# Designing a minibinder against a Spongiibacteraceae thioesterase

The target was a thioesterase family protein from Spongiibacteraceae.

Target sequence: MARVSIDLPENFDFVSETPLLVSHINAGNHLGNDSVITLLNEARARFLVSRQVSESVPAPGLTIVNADLAVNYLSEAFYGESIGMEVSATSFHRCGFDLVYRLSEVESGRVVAIAKTAHLVIDPLAKRAADMPEAVRVALQGA

Starting binder sequence: MVTVKGDNFDDYFKKIREYAKQGELVVVKIPKEFLSTEEGKKKFKELRKEARKLKILNIWFQAIYIPIN

The two are predicted to dock like this:
């Protein structure tokens, strides 16, 4: 049985915690698979804020778009638990980068999900990939 | 948003305790070299646990590169 391969760094660059809300819980009484994606979006937003990078306007005339998503669902999580959301930026290239994520229950350390998203710097008027400004790359790397 | 930087882990523990009563977002910036050892990684986990124990609602942690000169 094969799963999507997601390579995680030895150490993550960012972590924050959030309690699970009732809206995250599905009819099976646990964190829904769709709600995992909602948590990934929150984790990404927090990471970008912490690096002072705007996803919508990382630099004048540019935007960052999400190009893919891969998720491994590893265990269930339940209302009353809190999730640690770890994020790192990786795989930098001329026009983009990846984010890697690990979601874990904070008390037990149980890994709930791991994920990867690809991001591209876009010129929205030309509708094509653009070079990532050095200042954006440096900010994302934590320099 | 309040940015917290410390000289060592004891300093980080002292500083996050000062913010225990505040609701403002706290971003803790930890030099990557502090996290390069197993002892540093253990202290970082303890720091996050301390923040949870103190119920600091809006606290985020990030690793940063700081020139060592």
């Amino acid at each position: 049985m094969a799963r999507v391969s997601i390579d995680l760094p030895e150490n993550f660059d960012f972590v924050s915690e959030t309690p699970l809300l009732v809206s995250h819980i599905n009819a099976g009484n646990h964190l829904g698979n769709d709600s995992v994606i909602t948590l990934l979006n929150e984790a990404r937003a927090r990471f970008l804020v912490s690096r002072q990078v705007s996803e919508s306007v990382p630099a004048p005339g540019l935007t960052i778009v999400n190009a893919d998503l891969a998720v491994n669902y590893l265990s269930e999580a339940f209302y009353g638990e809190s999730i640690g959301m770890e994020v790192s930026a990786t795989s930098f290239h001329r026009c983009g980068f990846d984010l890697v994520y690990r979601l874990s229950e904070v008390e037990s350390g149980r890994v709930v999900a791991i994920a990867k998203t690809a991001h591209l710097v876009i010129d929205p008027l030309a509708k094509r990939a653009a070079d990532m400004p050095e200042a954006v790359r440096v900010a994302l790397q934590g320099a | 948003m309040v940015t917290v930087k410390g000289d060592n882990f004891d300093d980080y523990f002292k500083k996050i305790r000062e913010y225990a009563k505040q609701g403002e977002l706290v971003v803790v910036k930890i030099p990557k070299e502090f996290l390069s050892t197993e002892e540093g990684k253990k202290k970082f986990k303890e720091l996050r646990k301390e923040a949870r124990k103190l119920k600091i609602l809006n606290i985020w942690f990030q690793a940063i590169y700081i020139p060592i000169n």

All structures and binding effects were computed rather than measured, and may be mistaken.

## Round 1: Position 32

With arginine in place of the binder's Lys32, predicted affinity rose. Arginine kept the salt bridge to target Asp13 and added a hydrogen bond to the backbone of target Gln141. Its broad guanidinium group can serve several partners, which probably outweighed the repulsion from nearby target Arg51. This variant became the parent sequence, the basis for further swaps.

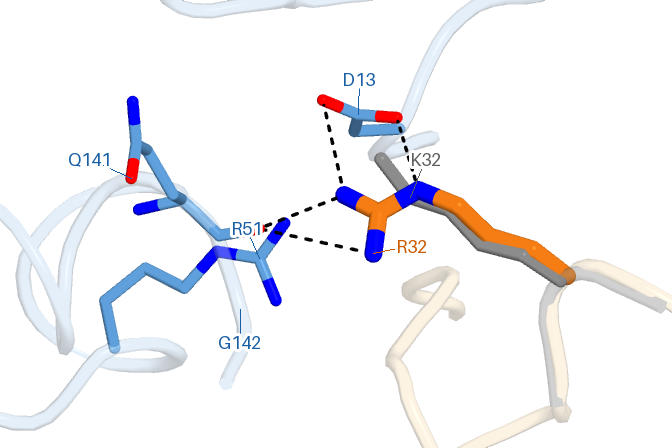
Arginine (orange) in place of Lys32 (gray), with target Asp13, Arg51 and Gln141 in blue. Only one of the repeated predictions is pictured each time, with dashes for its possible hydrogen bonds; the text follows the consensus of the predictions, so the two can differ.

## Round 2: Position 61

Valine in place of the binder's Phe61 was predicted to impair binding severely. Phe61, on the third strand, had made a backbone hydrogen bond with target Val15 and packed against it. The variant had no reliable bound model. Valine offers the same backbone groups, so the missing ring was the likelier cause.

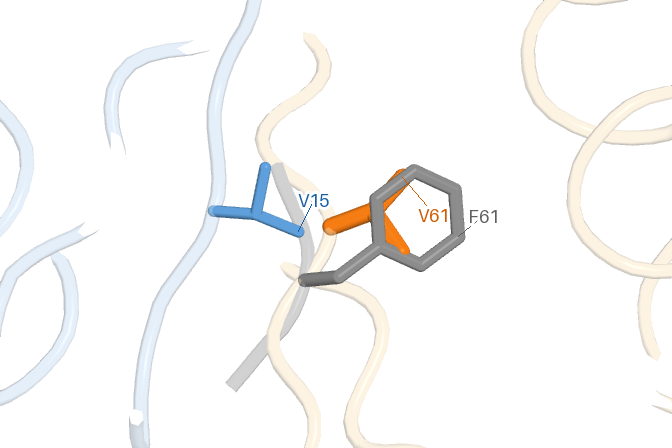
Valine in place of Phe61, beside target Val15.

## Round 3: Position 60

Lysine in place of the binder's Trp60 came out far behind in the prediction. Tryptophan had rested against target Phe14, Ser16, Arg46 and Val49, whereas the variant could not be placed with confidence. A positive charge plausibly suited this partly hydrophobic patch poorly, especially beside an arginine.

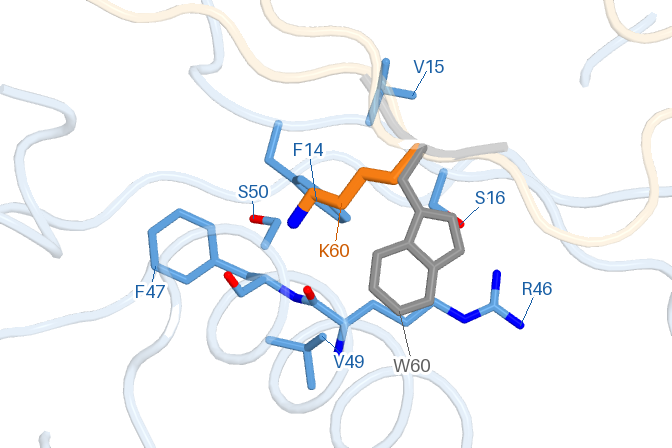
Lysine in place of Trp60, laid onto the parent's pose, near target Phe14, Arg46 and Val49.

## Round 4: Position 62

Predicted binding was reduced by glutamate in place of the binder's Gln62. Glutamine had touched target Ser50 and hydrogen-bonded to its backbone and to target Arg51. Glutamate packed against both residues and target Phe14, with a hydrogen bond to Ser50 and a salt bridge to Arg51. However, it cannot donate a hydrogen bond to a backbone carbonyl, and stripping water from its charge may have cost more than the bridge repaid.

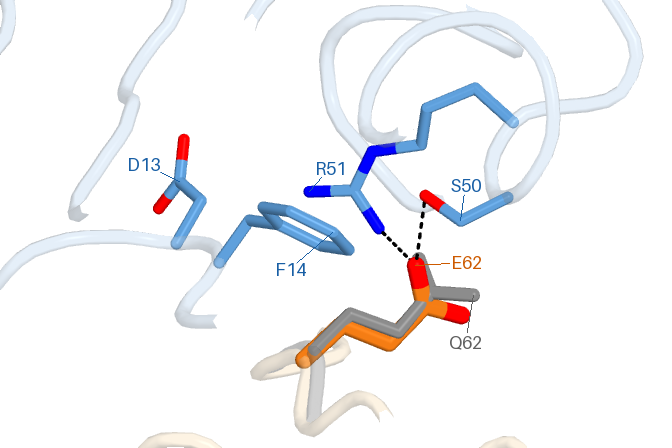
Glutamate in place of Gln62, with target Phe14, Ser50 and Arg51.

## Round 5: Position 52

With phenylalanine in place of the binder's Arg52, predicted affinity fell sharply. From the third helix, arginine had formed a salt bridge with target Glu17 and leaned on target Val106. No dependable complex emerged for the variant, perhaps because a neutral ring could not replace the charge pairing.

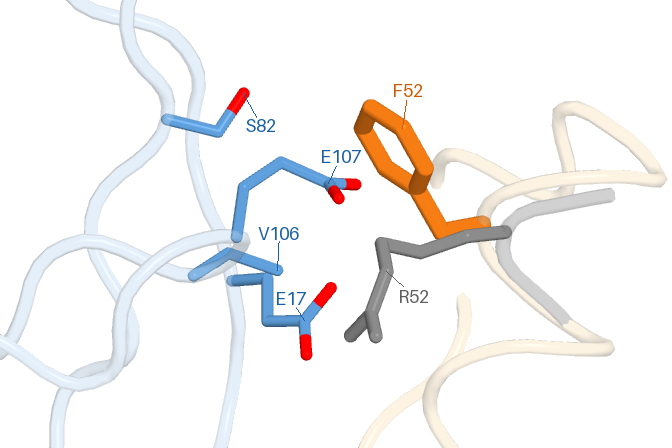
Phenylalanine in place of Arg52, near target Glu17, Val106 and Glu107.

## Round 6: Positions 48 and 60

A binder with lysine in place of Arg48 and serine in place of Trp60 was predicted to bind far more weakly. Arg48 had lain against target Val15, and Trp60 had covered the patch around target Phe14. The variant's placement was uncertain, and the effects of the two swaps could not be separated.

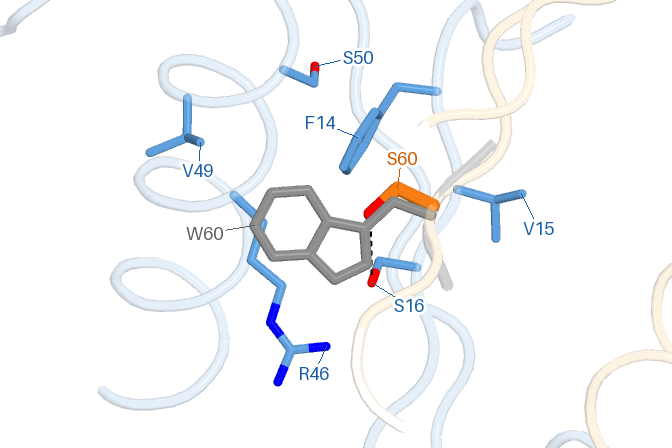
Serine in place of Trp60, with target Phe14, Ser16 and Arg46.

## Round 7: Position 60

Valine in place of the binder's Trp60 left predicted binding essentially unchanged. Valine still reached target Phe14, Ser16 and Arg46, but not Val49. Binder Met1, Leu25 and Val27 picked up packing with target Gln52, Val49 and Ser50, respectively, while binder Arg32 drew away from target Gln141 and Arg51, and binder Gln62 stopped packing against Ser50. The gains, and valine's preference for strands, may have offset the losses. The swap was not kept.

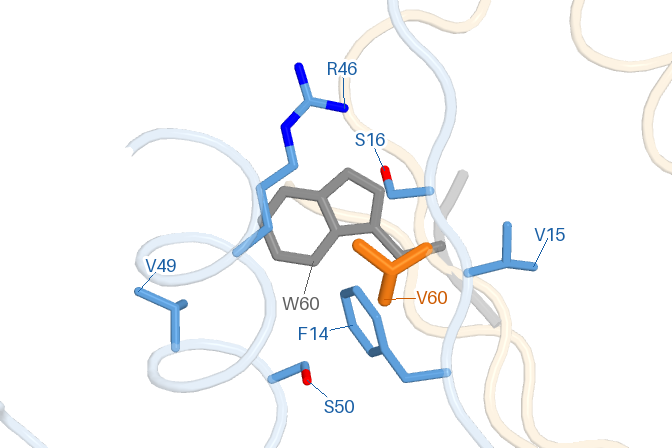
Valine in place of Trp60, with target Phe14, Ser16, Arg46 and Val49.

## Round 8: Positions 41 and 60

Histidine in place of Lys41, together with methionine in place of Trp60, put the binder behind in the prediction. Lysine had only grazed target Glu10 and Asn11, whereas histidine hydrogen-bonded to Asn11. Methionine kept tryptophan's contacts except target Val49. The backbone of binder Ile59 gained a hydrogen bond to target Ser16, but binder Arg32 lost its bond to target Gln141. Neither swap could be blamed alone.

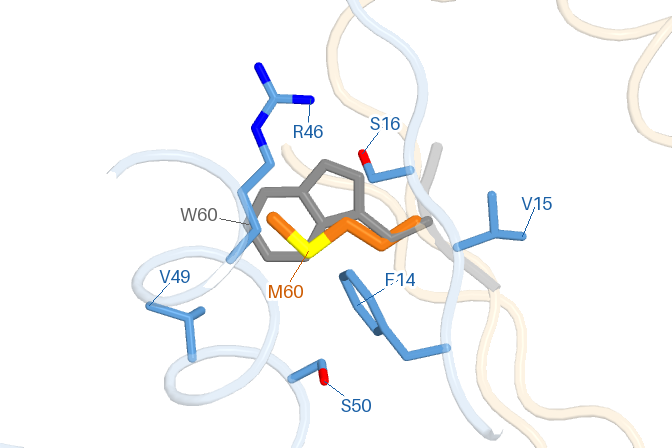
Methionine in place of Trp60, with target Phe14, Ser16, Arg46 and Val49.

## Round 9: Position 52

Leucine in place of the binder's Arg52 greatly reduced predicted binding. No trustworthy bound arrangement was found. Leucine could in principle pack against target Val106, as arginine had, but could not pair with target Glu17. Like phenylalanine, it suggested that hydrophobic contact alone was insufficient here.

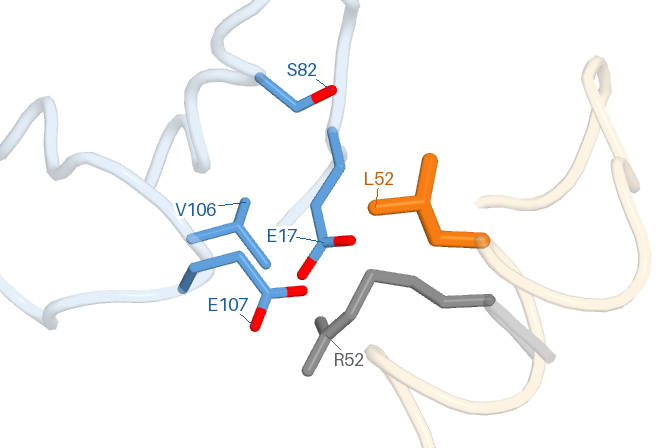
Leucine in place of Arg52, near target Glu17, Val106 and Glu107.

## Round 10: Position 27

Predicted affinity held about level with serine in place of the binder's Val27. Valine, on the second strand, had only brushed target Ser50, and serine made no lasting contact, so there was apparently little to lose. The parent sequence kept valine.

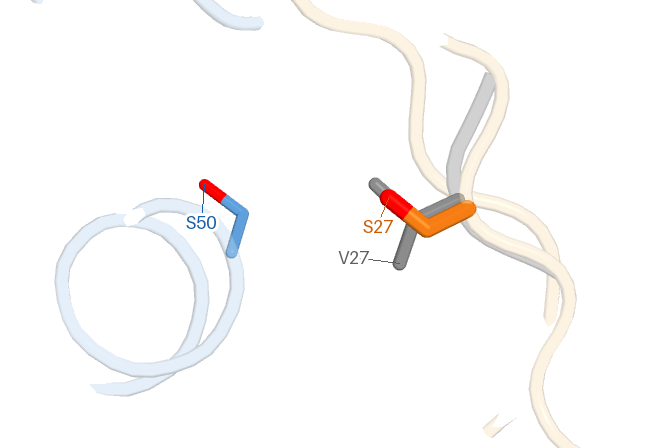
Serine in place of Val27, beside target Ser50.

## Round 11: Position 60

Leucine in place of the binder's Trp60 was predicted to impair binding. It retained target Phe14 and Arg46 but gave up Ser16 and Val49, although binder Met1 gained contact with target Gln52. Poorer coverage of the patch may have mattered, but size alone was no explanation, since the smaller valine had been tolerated.

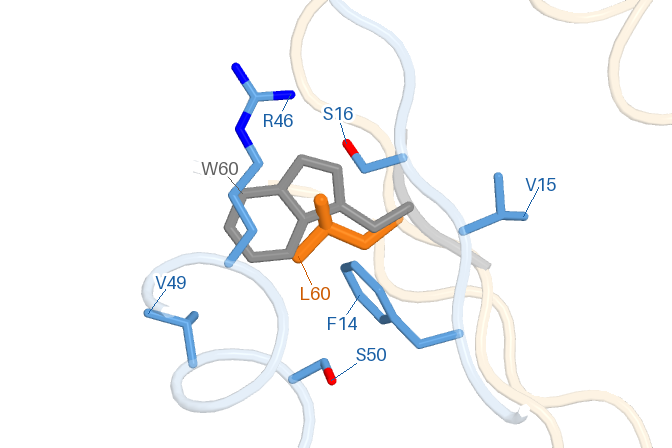
Leucine in place of Trp60, with target Phe14, Ser16, Arg46 and Val49.

## Round 12: Position 65

Histidine in place of the binder's Tyr65 came out roughly even in the prediction. This loop residue kept its backbone hydrogen bond with target Gly142 and traded packing against target Ala143 for a hydrogen bond to the backbone of target Gln141. The exchange seemed to balance, and the swap was not carried forward.

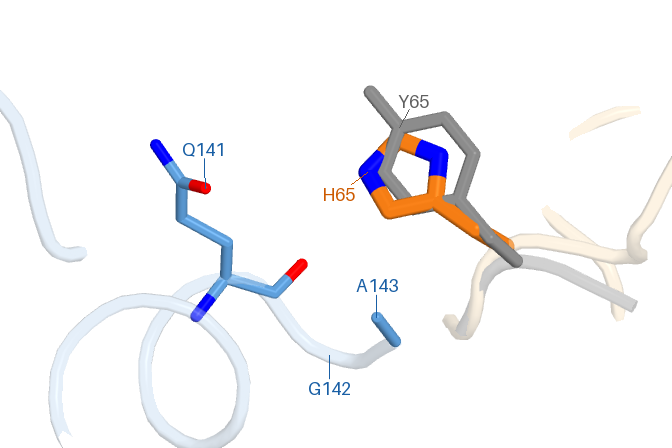
Histidine in place of Tyr65, with target Gln141, Gly142 and Ala143.

## Round 13: Positions 52 and 61

When the binder carried glutamine in place of Arg52 and tryptophan in place of Phe61, predicted affinity fell steeply. The complex could not be modelled reliably. Glutamine lacked the charge that had paired with target Glu17, and tryptophan may have been too bulky beside target Val15; either or both could have been responsible.

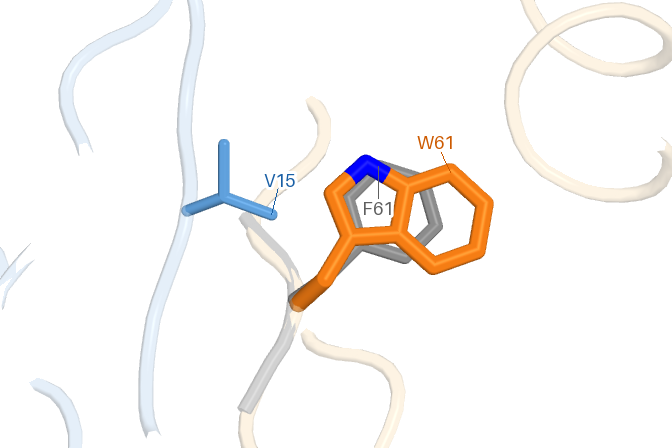
Tryptophan in place of Phe61, beside target Val15.

## Round 14: Positions 48 and 60

With leucine in place of Arg48 and tyrosine in place of Trp60, the binder was predicted to bind much more weakly. The original residues had packed against target Val15 and the target's Phe14 patch, respectively. With no credible model of the new complex, the loss could not be assigned to either swap.

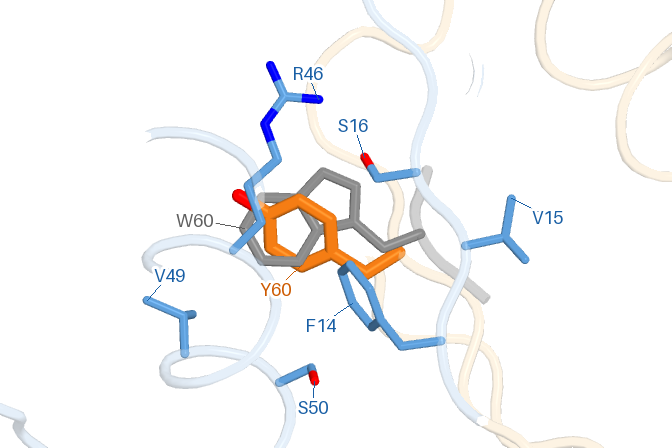
Tyrosine in place of Trp60, with target Phe14, Val15, Arg46 and Val49.

## Round 15: Position 60

Glycine in place of the binder's Trp60 reduced predicted binding. Lacking a side chain, it merely skimmed target Phe14, Val15 and Ser16, and the binder shifted. Binder Met1 met target Ser50 and Gln52, and binder Leu25 met target Arg46. These gains apparently did not repay the loss of the ring's packing, of binder Arg32's bond to target Gln141 and of binder Gln62's packing against Ser50.

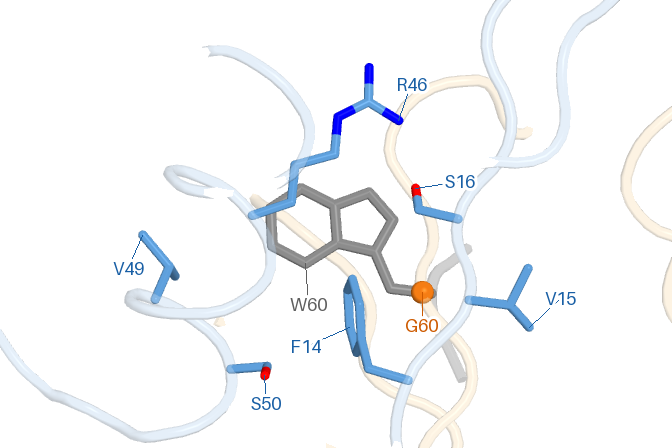
Glycine in place of Trp60, with target Phe14, Val15 and Ser16.

## Round 16: Positions 32 and 65

A binder with serine in place of Arg32 and tryptophan in place of Tyr65 came out behind in the prediction. The short serine lost arginine's links to target Asp13 and Gln141. Tryptophan preserved the backbone bond with target Gly142 but not the packing against target Ala143. Both losses may have contributed.

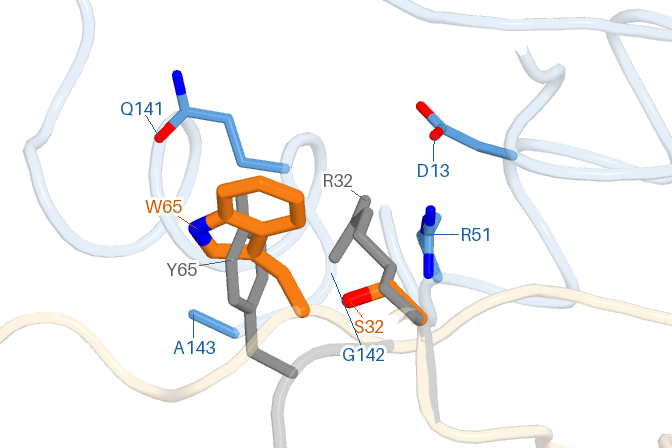
Serine in place of Arg32 and tryptophan in place of Tyr65, with target Asp13, Gln141, Gly142 and Ala143.

## Round 17: Positions 60 and 62

Tyrosine in place of the binder's Trp60, combined with alanine in place of its Gln62, was predicted to improve binding greatly. Tyrosine lay against target Phe14, Arg46 and Val49, though not Ser16. Alanine gave up glutamine's hydrogen bonds to target Ser50 and Arg51 and made only faint contact. Meanwhile, binder Val27 settled against Ser50, and the backbone of binder Ile59 hydrogen-bonded to Ser16.

The smaller side chains may have let the binder's strands sit closer, although neither swap could be credited alone. Tyrosine had also appeared in round 14, so the accompanying swap evidently mattered. Both swaps entered the parent sequence.

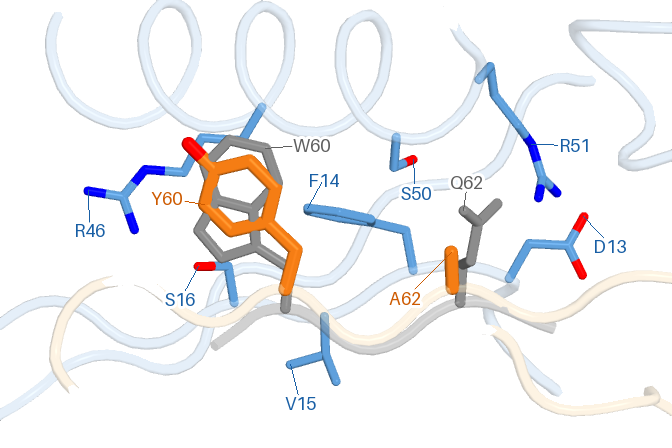
Tyrosine in place of Trp60 and alanine in place of Gln62, with target Phe14, Arg46, Ser50 and Arg51.

## Round 18: Position 65

With asparagine in place of Tyr65, the binder was predicted to bind more tightly. The backbone hydrogen bond with target Gly142 persisted, while binder Arg52 lost a salt bridge to target Glu107, so the contacts did not explain the gain. The swap was kept.

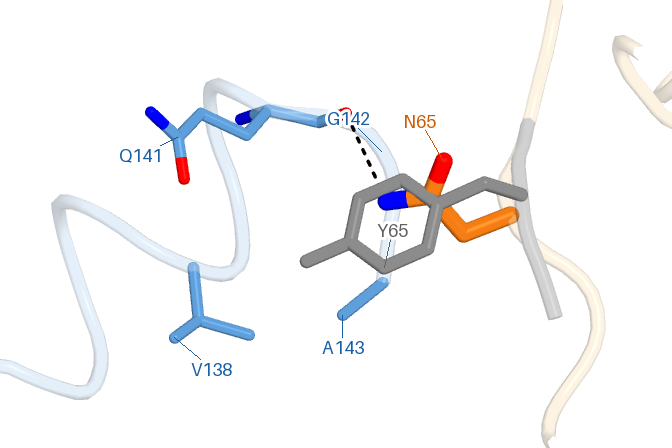
Asparagine in place of Tyr65, with target Val138, Gln141, Gly142 and Ala143.

## What the target wants from a binder

The best design carried Arg32, Tyr60, Ala62 and Asn65. It came out far ahead of the start in the prediction, with a confidently modelled interface.

Final binder sequence: MVTVKGDNFDDYFKKIREYAKQGELVVVKIPREFLSTEEGKKKFKELRKEARKLKILNIYFAAINIPIN

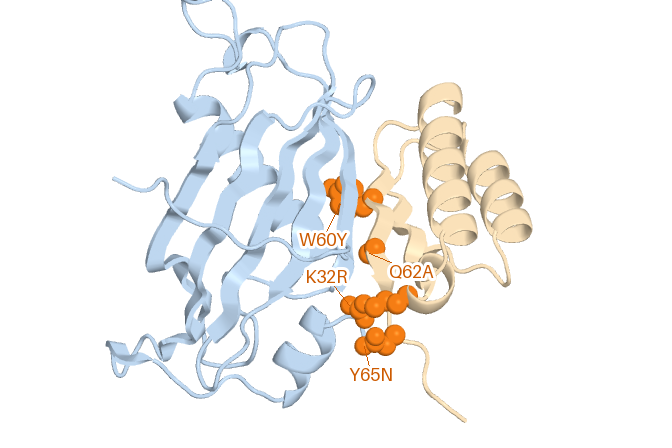
The final complex, with the target pale blue, the binder pale orange and side chains that differ from the start as orange spheres.

The predictions favored backbone hydrogen bonds from binder positions 61, 63 and 65 to target Val15, Asp13 and Gly142, respectively. Binder Phe61 also packed against Val15, as did the untested Phe44. Arginine was preferred at binder position 32, reaching target Asp13 and Gln141, and at 52, pairing with target Glu17. Over the target's Phe14 patch, the best combination was an aromatic tyrosine at 60 with a small alanine at 62. Asparagine was favored at 65, for reasons that remained unclear.

The predictions argued against hydrophobic replacements at 52, valine at 61, glutamate at 62, and lysine, leucine or glycine at 60. They also suggested leaving binder Arg48 alone, although it was only ever changed together with position 60.